Target, a bacteriophage protein or one domain of it: MITQTQVDEMKRRLKIFHTFEDDHIKSLVEQSYEDIKYRCQDFVVGANVRGTELVYERTRYAYNDALEYFYENFLPQITSFALENMKEVDYEERL

Starting minibinder: MSDIEKKEFYSKLRDELNDLIREARKLYLKKKKSKKVKRLLRLLFFLKQEMESYVKRNNGKEEKVSIEYLELIEEKLKKFKEFIKKLE

A model of the two together, with the target as the first chain:
């Protein structure tokens, strides 16, 4: 779940100090979370450092109309996060 | 590395990725649509789409991709091969 805490952090990264884009930024962060979750794994934004950074970076690229470059530039981090999660799937299959 | 060598390197990696996709699809059917194998297929298709998108961003010219990018792809393909063997 994306909270105002994540929106405020994203605004800080974008150097935005007003509030009238908050709904738009929240939407971008939510879209980024769903994309990283789909490609890699589910995780808690704000707790999982690697997943959270991918969400914020994807959002920054999306905000700046450069989203295609996010996937090129962060391919190593995306694939690593996805592969490490596949090992952790054994944890779920134990049940 | 020359343009010809880069184009050949890209083609080799694309062919290896396509082989892995075919192998993973066979495993998916054999393992009764395992969640692990489904996630592997999703990741392989993501990699394929990204390789295609990178070439498209370079006007379809495979020789314009960077060597560092190709070496990264090669590394990831080796890890995918290891994962497929573990799932067999």
């Amino acid at each position: 779940m994306i909270t105002q805490t994540q929106v405020d952090e994203m605004k800080r990264r974008l150097k935005i100090f007003h509030t009238f884009e908050d709904d738009h930024i929240k939407s971008l962060v939510e879209q980024s979370y769903e994309d990283i979750k789909y490609r890699c794994q589910d995780f808690v934004v704000g707790a999982n450092v690697r997943g959270t950074e991918l969400v914020y970076e994807r959002t920054r690229y999306a905000y700046n109309d450069a989203l295609e470059y996010f996937y090129e530039n962060f391919l190593p981090q995306i694939t690593s996060f996805a592969l490490e999660n596949m090992k952790e799937v054994d944890y779920e299959e134990r049940l | 590395m020359s343009d010809i060598e880069k184009k050949e390197f890209y083609s080799k990696l694309r062919d290896e990725l396509n082989d892995l996709i075919r192998e993973a699809r066979k495993l998916y059917l054999k393992k009764k649509k395992s969640k692990k194998v489904k996630r592997l297929l999703r990741l392989l298709f993501f990699l394929k789409q990204e390789m295609e998108s990178y070439v498209k961003r370079n006007n379809g010219k495979e020789e314009k991709v960077s060597i560092e990018y190709l070496e990264l792809i090669e590394e990831k393909l080796k890890k995918f091969k290891e994962f497929i063997k573990k799932l067999e």

The site is almost entirely helical. A largely nonpolar stretch runs from target Tyr71 through Leu75, Thr79 and Leu83 to Met86, with target Glu68 and Glu72 at one end, Asp90 and Glu93 at the other, and Tyr38 to Gln41 alongside. The binder meets it with its second and third helices.

All structures, and all verdicts on whether binding rises, falls or holds, come from computation rather than experiment. Each design is made from the incumbent, the best so far, and compared with it.

## Design 1

The edit is Arg57 to Asp, in binder helix 2. The arginine lies against target Glu68 and Tyr69 and forms a salt bridge with Glu72. The edit is predicted to weaken binding, and no reliable complex emerges. A likely cause is that a short acid replaces the positive charge facing two target glutamates.

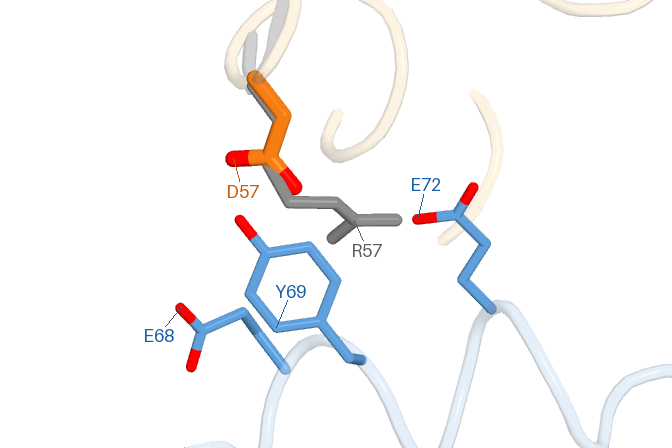
Arg57 to Asp, laid onto the earlier design's pose, with the old side chain gray, the new one orange and target Glu68, Tyr69 and Glu72 blue. These views use one predicted model apiece and draw its polar contacts as dashes; the text counts only contacts that most of the models share.

## Design 2

The edit is Arg42 to Ser, in helix 2, where the arginine rests against target Tyr38. The substitution reduces predicted affinity, and the binder's placement becomes uncertain. Serine is probably too short to cover the tyrosine ring.

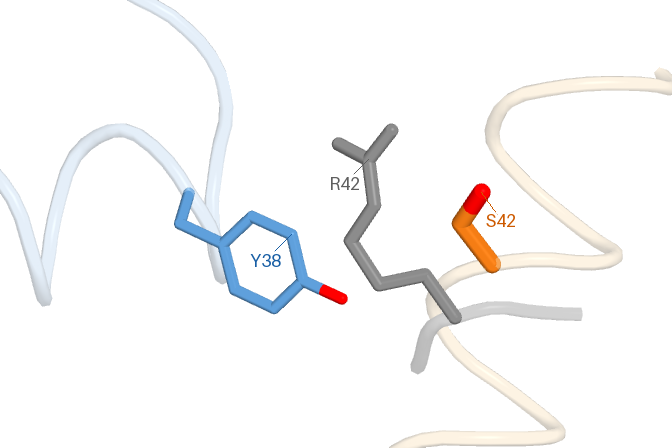
Arg42 to Ser, with target Tyr38.

## Design 3

The edit is Lys36 to Tyr, in helix 2. The lysine touches target Val89 and forms salt bridges with Asp90 and Glu93. The binder with Tyr36 roughly matches the incumbent in the prediction and is not kept. The ring shifts to target Met86, which suggests that the lysine's salt bridges are replaceable.

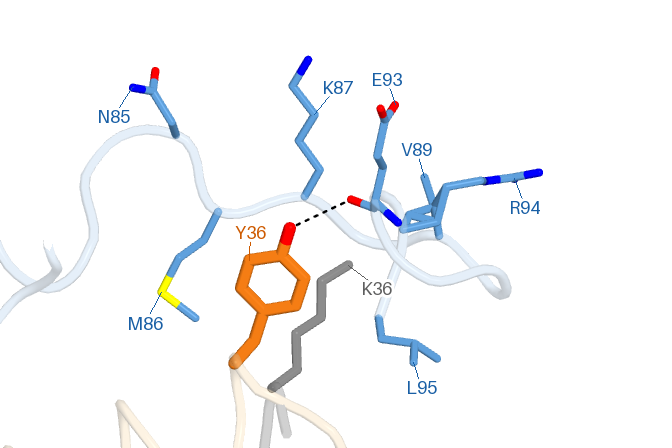
Lys36 to Tyr, with target residues including Met86, Val89 and Glu93.

## Design 4

The edits are Tyr69 to Ile and Phe83 to Glu, both in helix 3. The tyrosine contacts target Leu75, and the phenylalanine contacts target Leu83 and Met86. The pair is predicted to weaken binding, and the complex cannot be modelled with confidence. Burying a charge against nonpolar side chains is plausibly costly, but either edit could be responsible.

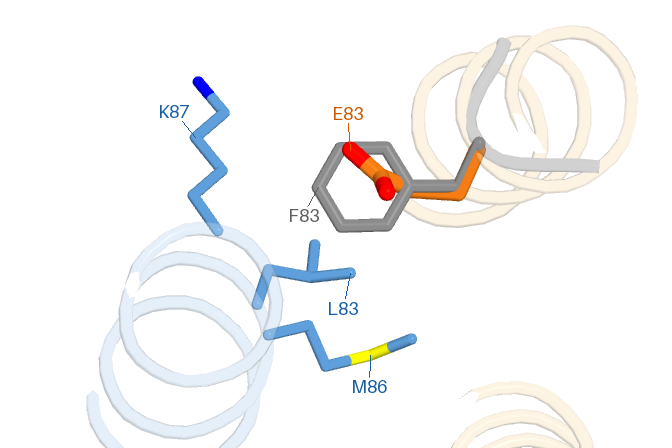
Phe83 to Glu, laid onto the earlier design's pose, with target Leu83, Met86 and Lys87.

## Design 5

The edit is Lys36 to Ala, again replacing the side chain that contacts target Val89, Asp90 and Glu93. The substitution enhances predicted affinity, and this design becomes the incumbent. Ala36 sits against target Asp90, and backbone hydrogen bonds link binder residues 35 and 36 to target Glu93. Binder Lys31 now bridges to target Asp90. Removing the lysine may let this end of the helix settle differently against the acids.

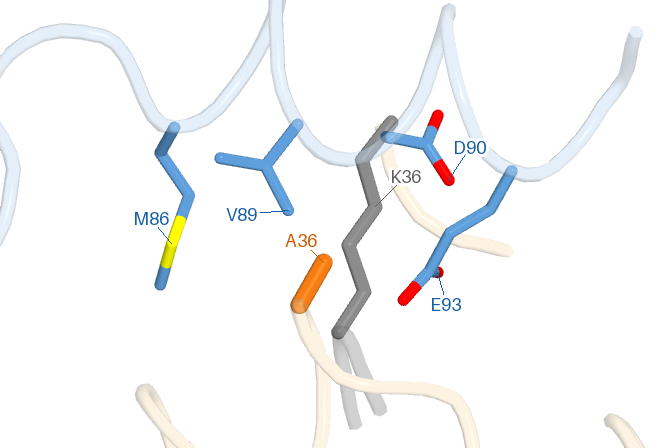
Lys36 to Ala, with target Met86, Val89, Asp90 and Glu93.

## Design 6

The edit is Glu50 to Val, in helix 2. The glutamate touches target Tyr71 and Leu75 and lies near the like charge of Glu72. The binder with Val50 is computed to bind about as well as the incumbent, which stays. Valine keeps only the Tyr71 contact, and binder Lys31 loses its salt bridge, perhaps offsetting any relief of repulsion.

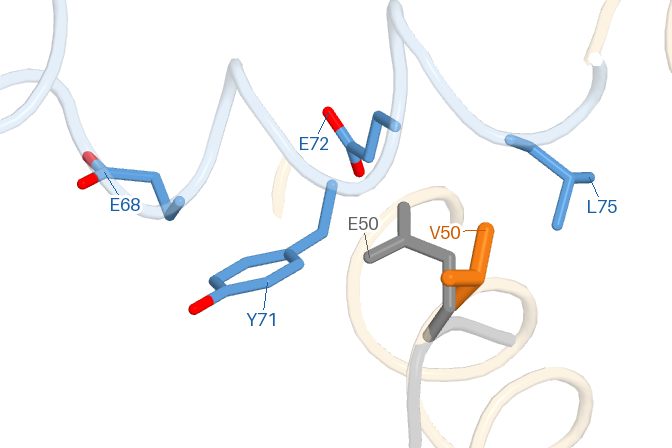
Glu50 to Val, with target Glu68, Tyr71, Glu72 and Leu75.

## Design 7

The edit is Lys76 to Gln, in helix 3. The lysine lies along target Leu75 and Thr79 and hydrogen bonds to the threonine. The edit improves predicted binding and is carried forward with Ala36. Glutamine preserves the hydrogen bond, while binder Phe46 regains contact with target Leu75. A neutral amide may suit this uncharged surface better than a charged amine.

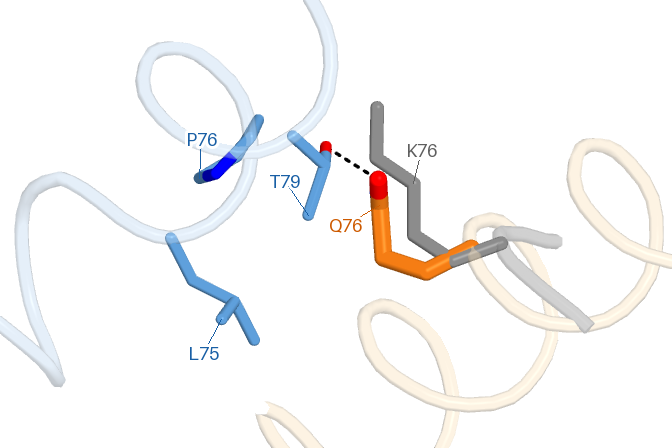
Lys76 to Gln, with target Leu75, Pro76 and Thr79.

## Design 8

The edit is Ala36 to Met, where the alanine touches target Asp90. The substitution is about neutral for predicted affinity, so alanine stays. Methionine also reaches target Met86 and Lys87, but binder Lys31 loses its salt bridge and Ser34 its hydrogen bond to target Glu93. The added packing seems to be traded against the loop's polar contacts.

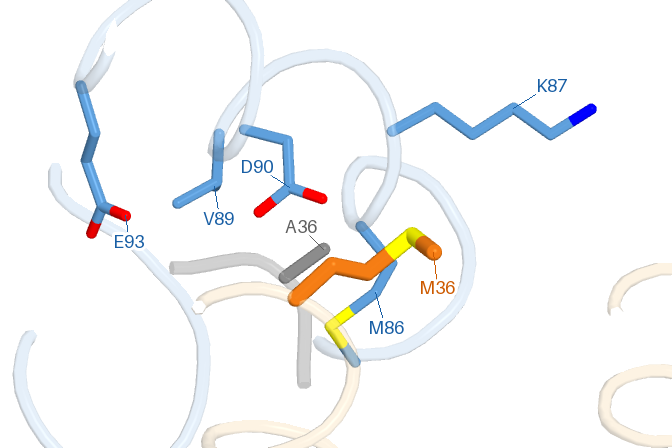
Ala36 to Met, with target Met86, Lys87, Val89, Asp90 and Glu93.

## Design 9

The edits are Lys31 to Arg, in the loop before helix 2, and Tyr54 to Ser, within that helix. The lysine bridges to target Asp90 near Arg94, and the tyrosine leans on target Glu72. The binder with both is predicted to outbind the incumbent by a wide margin and replaces it. Arg31 pairs with both target Asp90 and Glu93, whereas Ser54 makes no lasting contact. Arginine's broad charged group suits two neighboring acids, although the gain cannot be assigned to either edit alone.

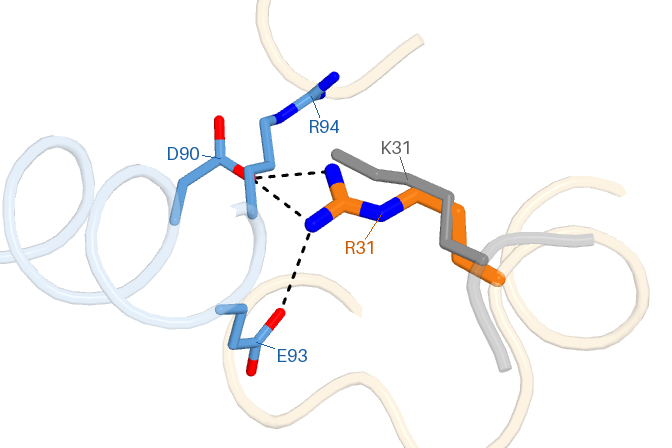
Lys31 to Arg, with target Asp90, Glu93 and Arg94.

## Design 10

The edits are Tyr69 to Phe and, at the binder's C-terminus, Glu88 to Gln. The tyrosine contacts target Glu72 and Leu75, and the glutamate has a backbone hydrogen bond with target Arg94. The pair has little effect on predicted binding and is not adopted. Phe69 only grazes target Leu75, and Gln88 keeps the hydrogen bond. Both edits largely conserve shape, which may explain the tolerance.

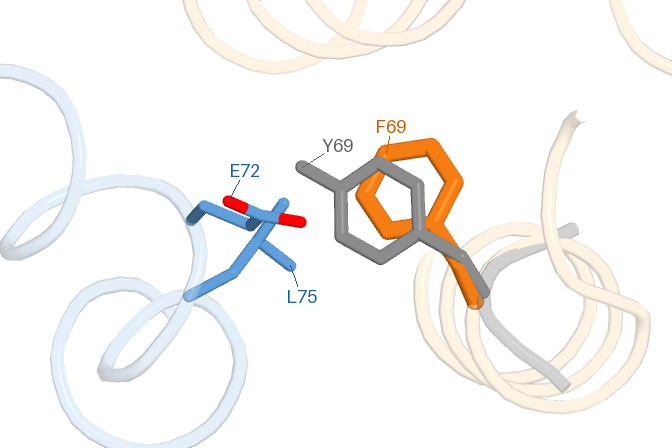
Tyr69 to Phe, with target Glu72 and Leu75.

## Design 11

The edits are Arg42 to Ser and, in helix 3, Phe80 to Tyr. The arginine now both touches target Tyr38 and hydrogen bonds to its backbone, and the phenylalanine covers target Thr79 and Leu83. The substitutions sharply reduce predicted affinity. Ser42 scarcely reaches Tyr38, and Tyr80 hydrogen bonds to Thr79 but leaves Leu83. Ser42 was unfavorable alone and probably contributes, while the share of Tyr80 is unknown.

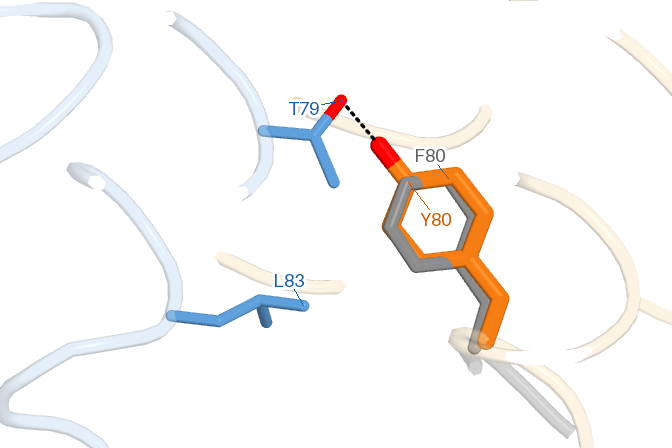
Phe80 to Tyr, with target Thr79 and Leu83.

## Design 12

The edit is Glu88 to Phe, at the residue with the backbone hydrogen bond to target Arg94. The binder with Phe88 falls far short of the incumbent in the prediction. The phenylalanine finds no stable partner and the bond disappears. A polar residue may suit this chain end better, but the contacts do not fully explain so large a loss.

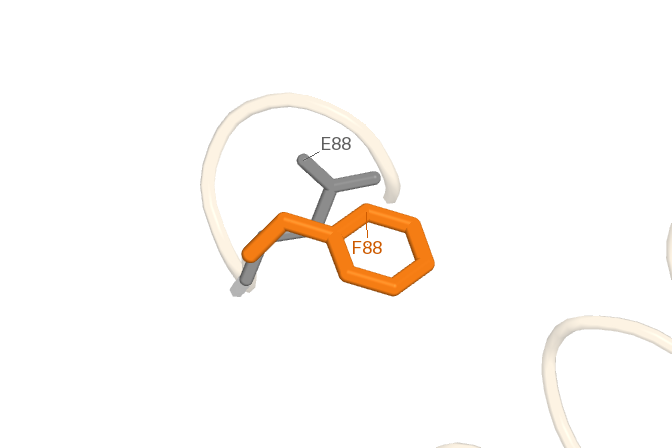
Glu88 to Phe, with no target residue close enough to be drawn.

## Design 13

The edits are Glu50 to Leu and Phe83 to Leu. The glutamate contacts target Tyr71 and Leu75, and the phenylalanine contacts target Leu83 and Met86. The pair leaves predicted binding about unchanged, and the incumbent stays. Leu50 keeps both partners, while binder Leu83 retains only target Met86. As with valine, position 50 appears to need no negative charge.

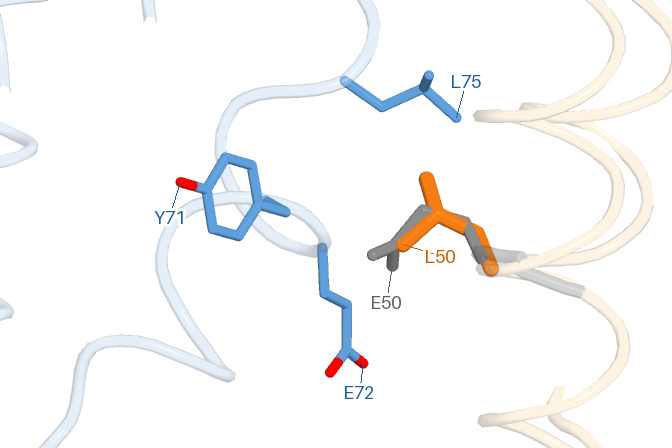
Glu50 to Leu, with target Tyr71, Glu72 and Leu75.

## Design 14

The edits are Glu50 to Lys and Tyr69 to Asn. Both old residues touch target Leu75, with the glutamate also reaching target Tyr71 and the tyrosine Glu72. The substitutions greatly reduce predicted affinity, leaving no dependable binding arrangement. Asparagine may cover Leu75 poorly, or lysine may fit badly despite the nearby target Glu72; the design cannot separate these possibilities.

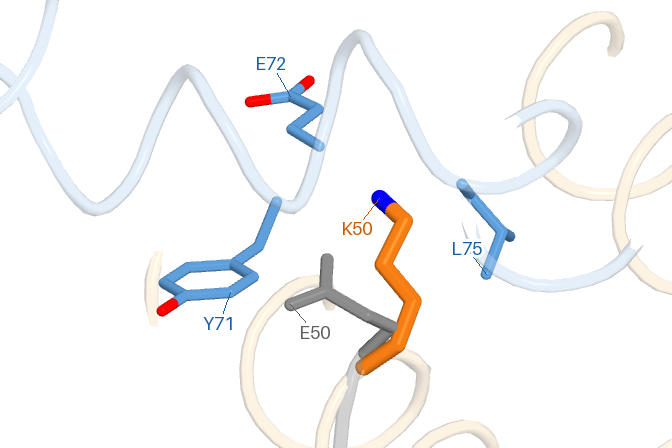
Glu50 to Lys, with target Tyr71, Glu72 and Leu75.

## Design 15

The edit is Glu88 to Gln alone, again at the backbone hydrogen bond with target Arg94. The binder with Gln88 is expected to match the incumbent and is not kept. The bond persists, suggesting that the side chain's charge is dispensable.

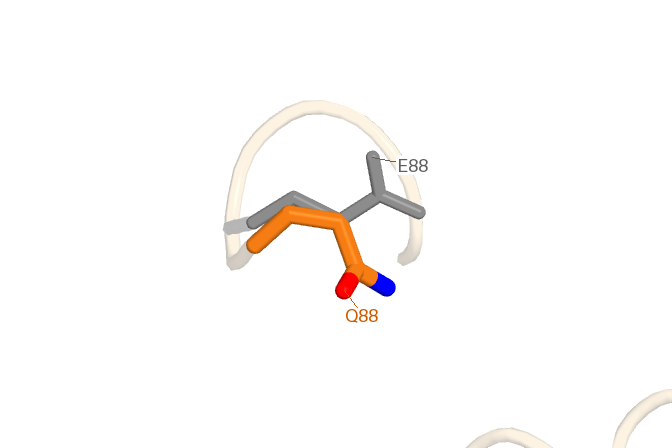
Glu88 to Gln, with no target residue near enough to appear.

## Design 16

The edits are Phe46 to Pro, in helix 2, and Leu72 to Thr, in helix 3. The phenylalanine sits among target Arg39, Tyr71, Leu75, Ile78 and Thr79, and the leucine touches target Pro76. The pair weakens predicted binding. Pro46 only brushes target Arg39, while Thr72 contacts target Leu75 and Pro76. Proline is the likelier cause, since it vacates a nonpolar pocket and tends to disrupt helices, but it is not tested alone.

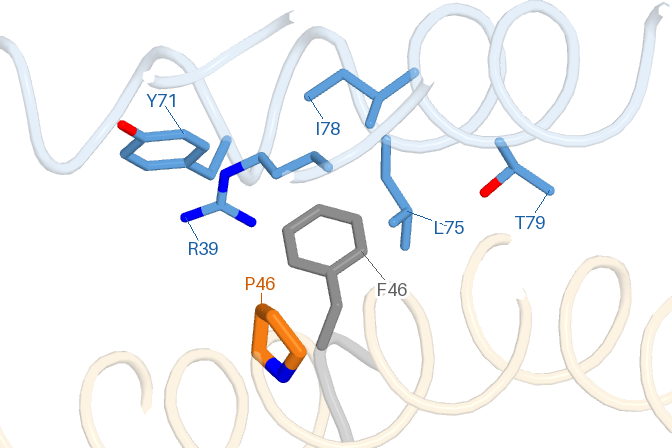
Phe46 to Pro, with target Arg39, Tyr71, Leu75, Ile78 and Thr79.

## Design 17

The edit is Lys86 to Ala, in helix 3, where the lysine lies against the similarly charged target Lys87. The substitution is roughly neutral for predicted affinity and is not adopted. Alanine makes only faint contact with target Asp90 and Arg94. Reduced repulsion and lost packing may cancel, or both may matter little.

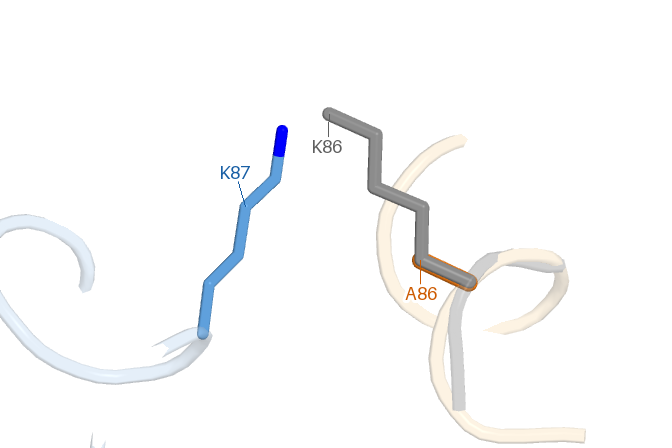
Lys86 to Ala, with target Lys87.

## Design 18

The edit is Tyr69 to Phe alone, beside target Glu72 and Leu75. The binder with Phe69 is modelled as level with the incumbent, which stays. The ring touches both residues only lightly, and the hydroxyl appears unnecessary.

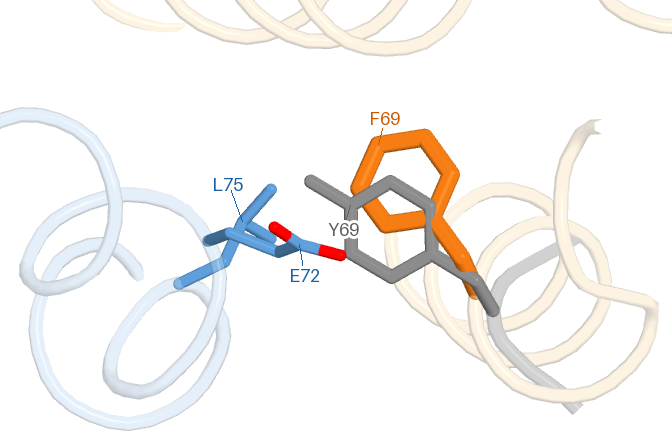
Tyr69 to Phe, shown beside target Glu72 and Leu75.

## Design 19

The edits are Arg31 to Glu and Ser34 to Glu, both in the loop before helix 2. The arginine bridges to target Asp90 and Glu93, and the serine hydrogen bonds to Glu93. The pair greatly weakens predicted binding. Glu31 disengages, Glu34 has only a backbone hydrogen bond with target Asp90, and binder residues 35 and 36 lose theirs with Glu93. Repulsion from the target's acids is the likely reason, though the two edits are not separated.

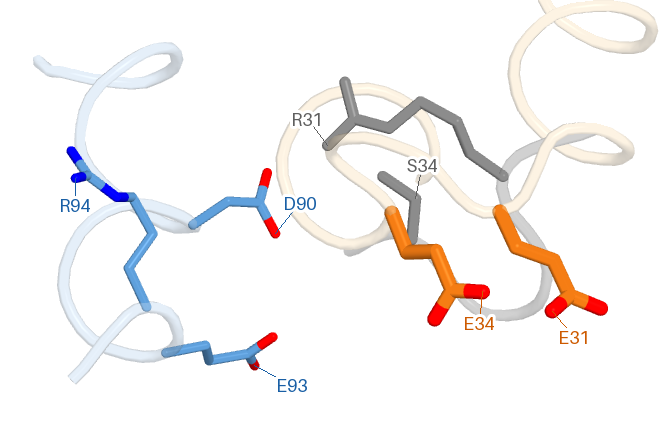
Arg31 to Glu and Ser34 to Glu, with target Asp90, Glu93 and Arg94.

## The final design

The best overall is design 9, which carries Lys31 to Arg, Lys36 to Ala, Tyr54 to Ser and Lys76 to Gln. It is predicted to bind far better than the starting design, with a confidently modelled interface.

Final sequence: MSDIEKKEFYSKLRDELNDLIREARKLYLKRKKSKAVKRLLRLLFFLKQEMESSVKRNNGKEEKVSIEYLELIEEQLKKFKEFIKKLE

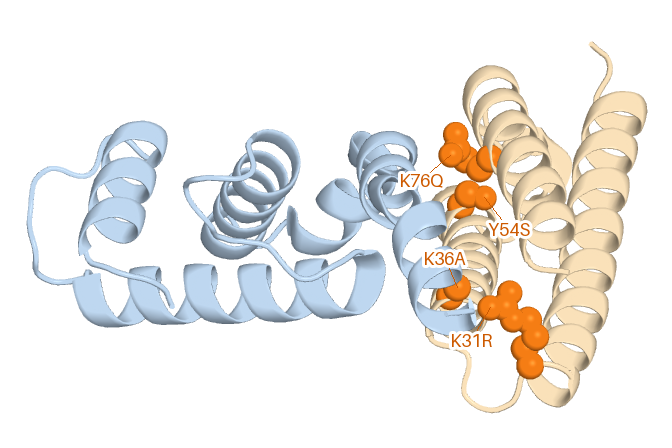
The whole final complex, with the target pale blue, the binder pale orange and the side chains that differ from the start as orange spheres.

## What the target wants

The predictions favor a nonpolar center with positive charge at both ends. Binder Phe46, Leu43, Leu47, Phe80 and Phe83 cover the target surface from Tyr71 to Met86, although none is tested alone. At one end, binder Arg57 pairs with target Glu72. At the other, Arg31, introduced together with Ser54, pairs with target Asp90 and Glu93, supported by Ser34 and Ala36. The predictions also favor a long arginine at binder position 42, against target Tyr38, and a neutral glutamine at 76, against target Thr79.

Binder position 50 tolerates valine and, in a paired edit, leucine. Position 69 accepts either tyrosine or phenylalanine, 86 accepts alanine and 88 glutamine. Extra bulk at 36 brings no predicted gain over alanine.

The predictions disfavor Asp57, Ser42 and Phe88 individually. On the evidence of paired edits only, they also argue against acids at binder positions 31 and 34, a charge at 83, proline at 46 and loss of the aromatic ring at 69.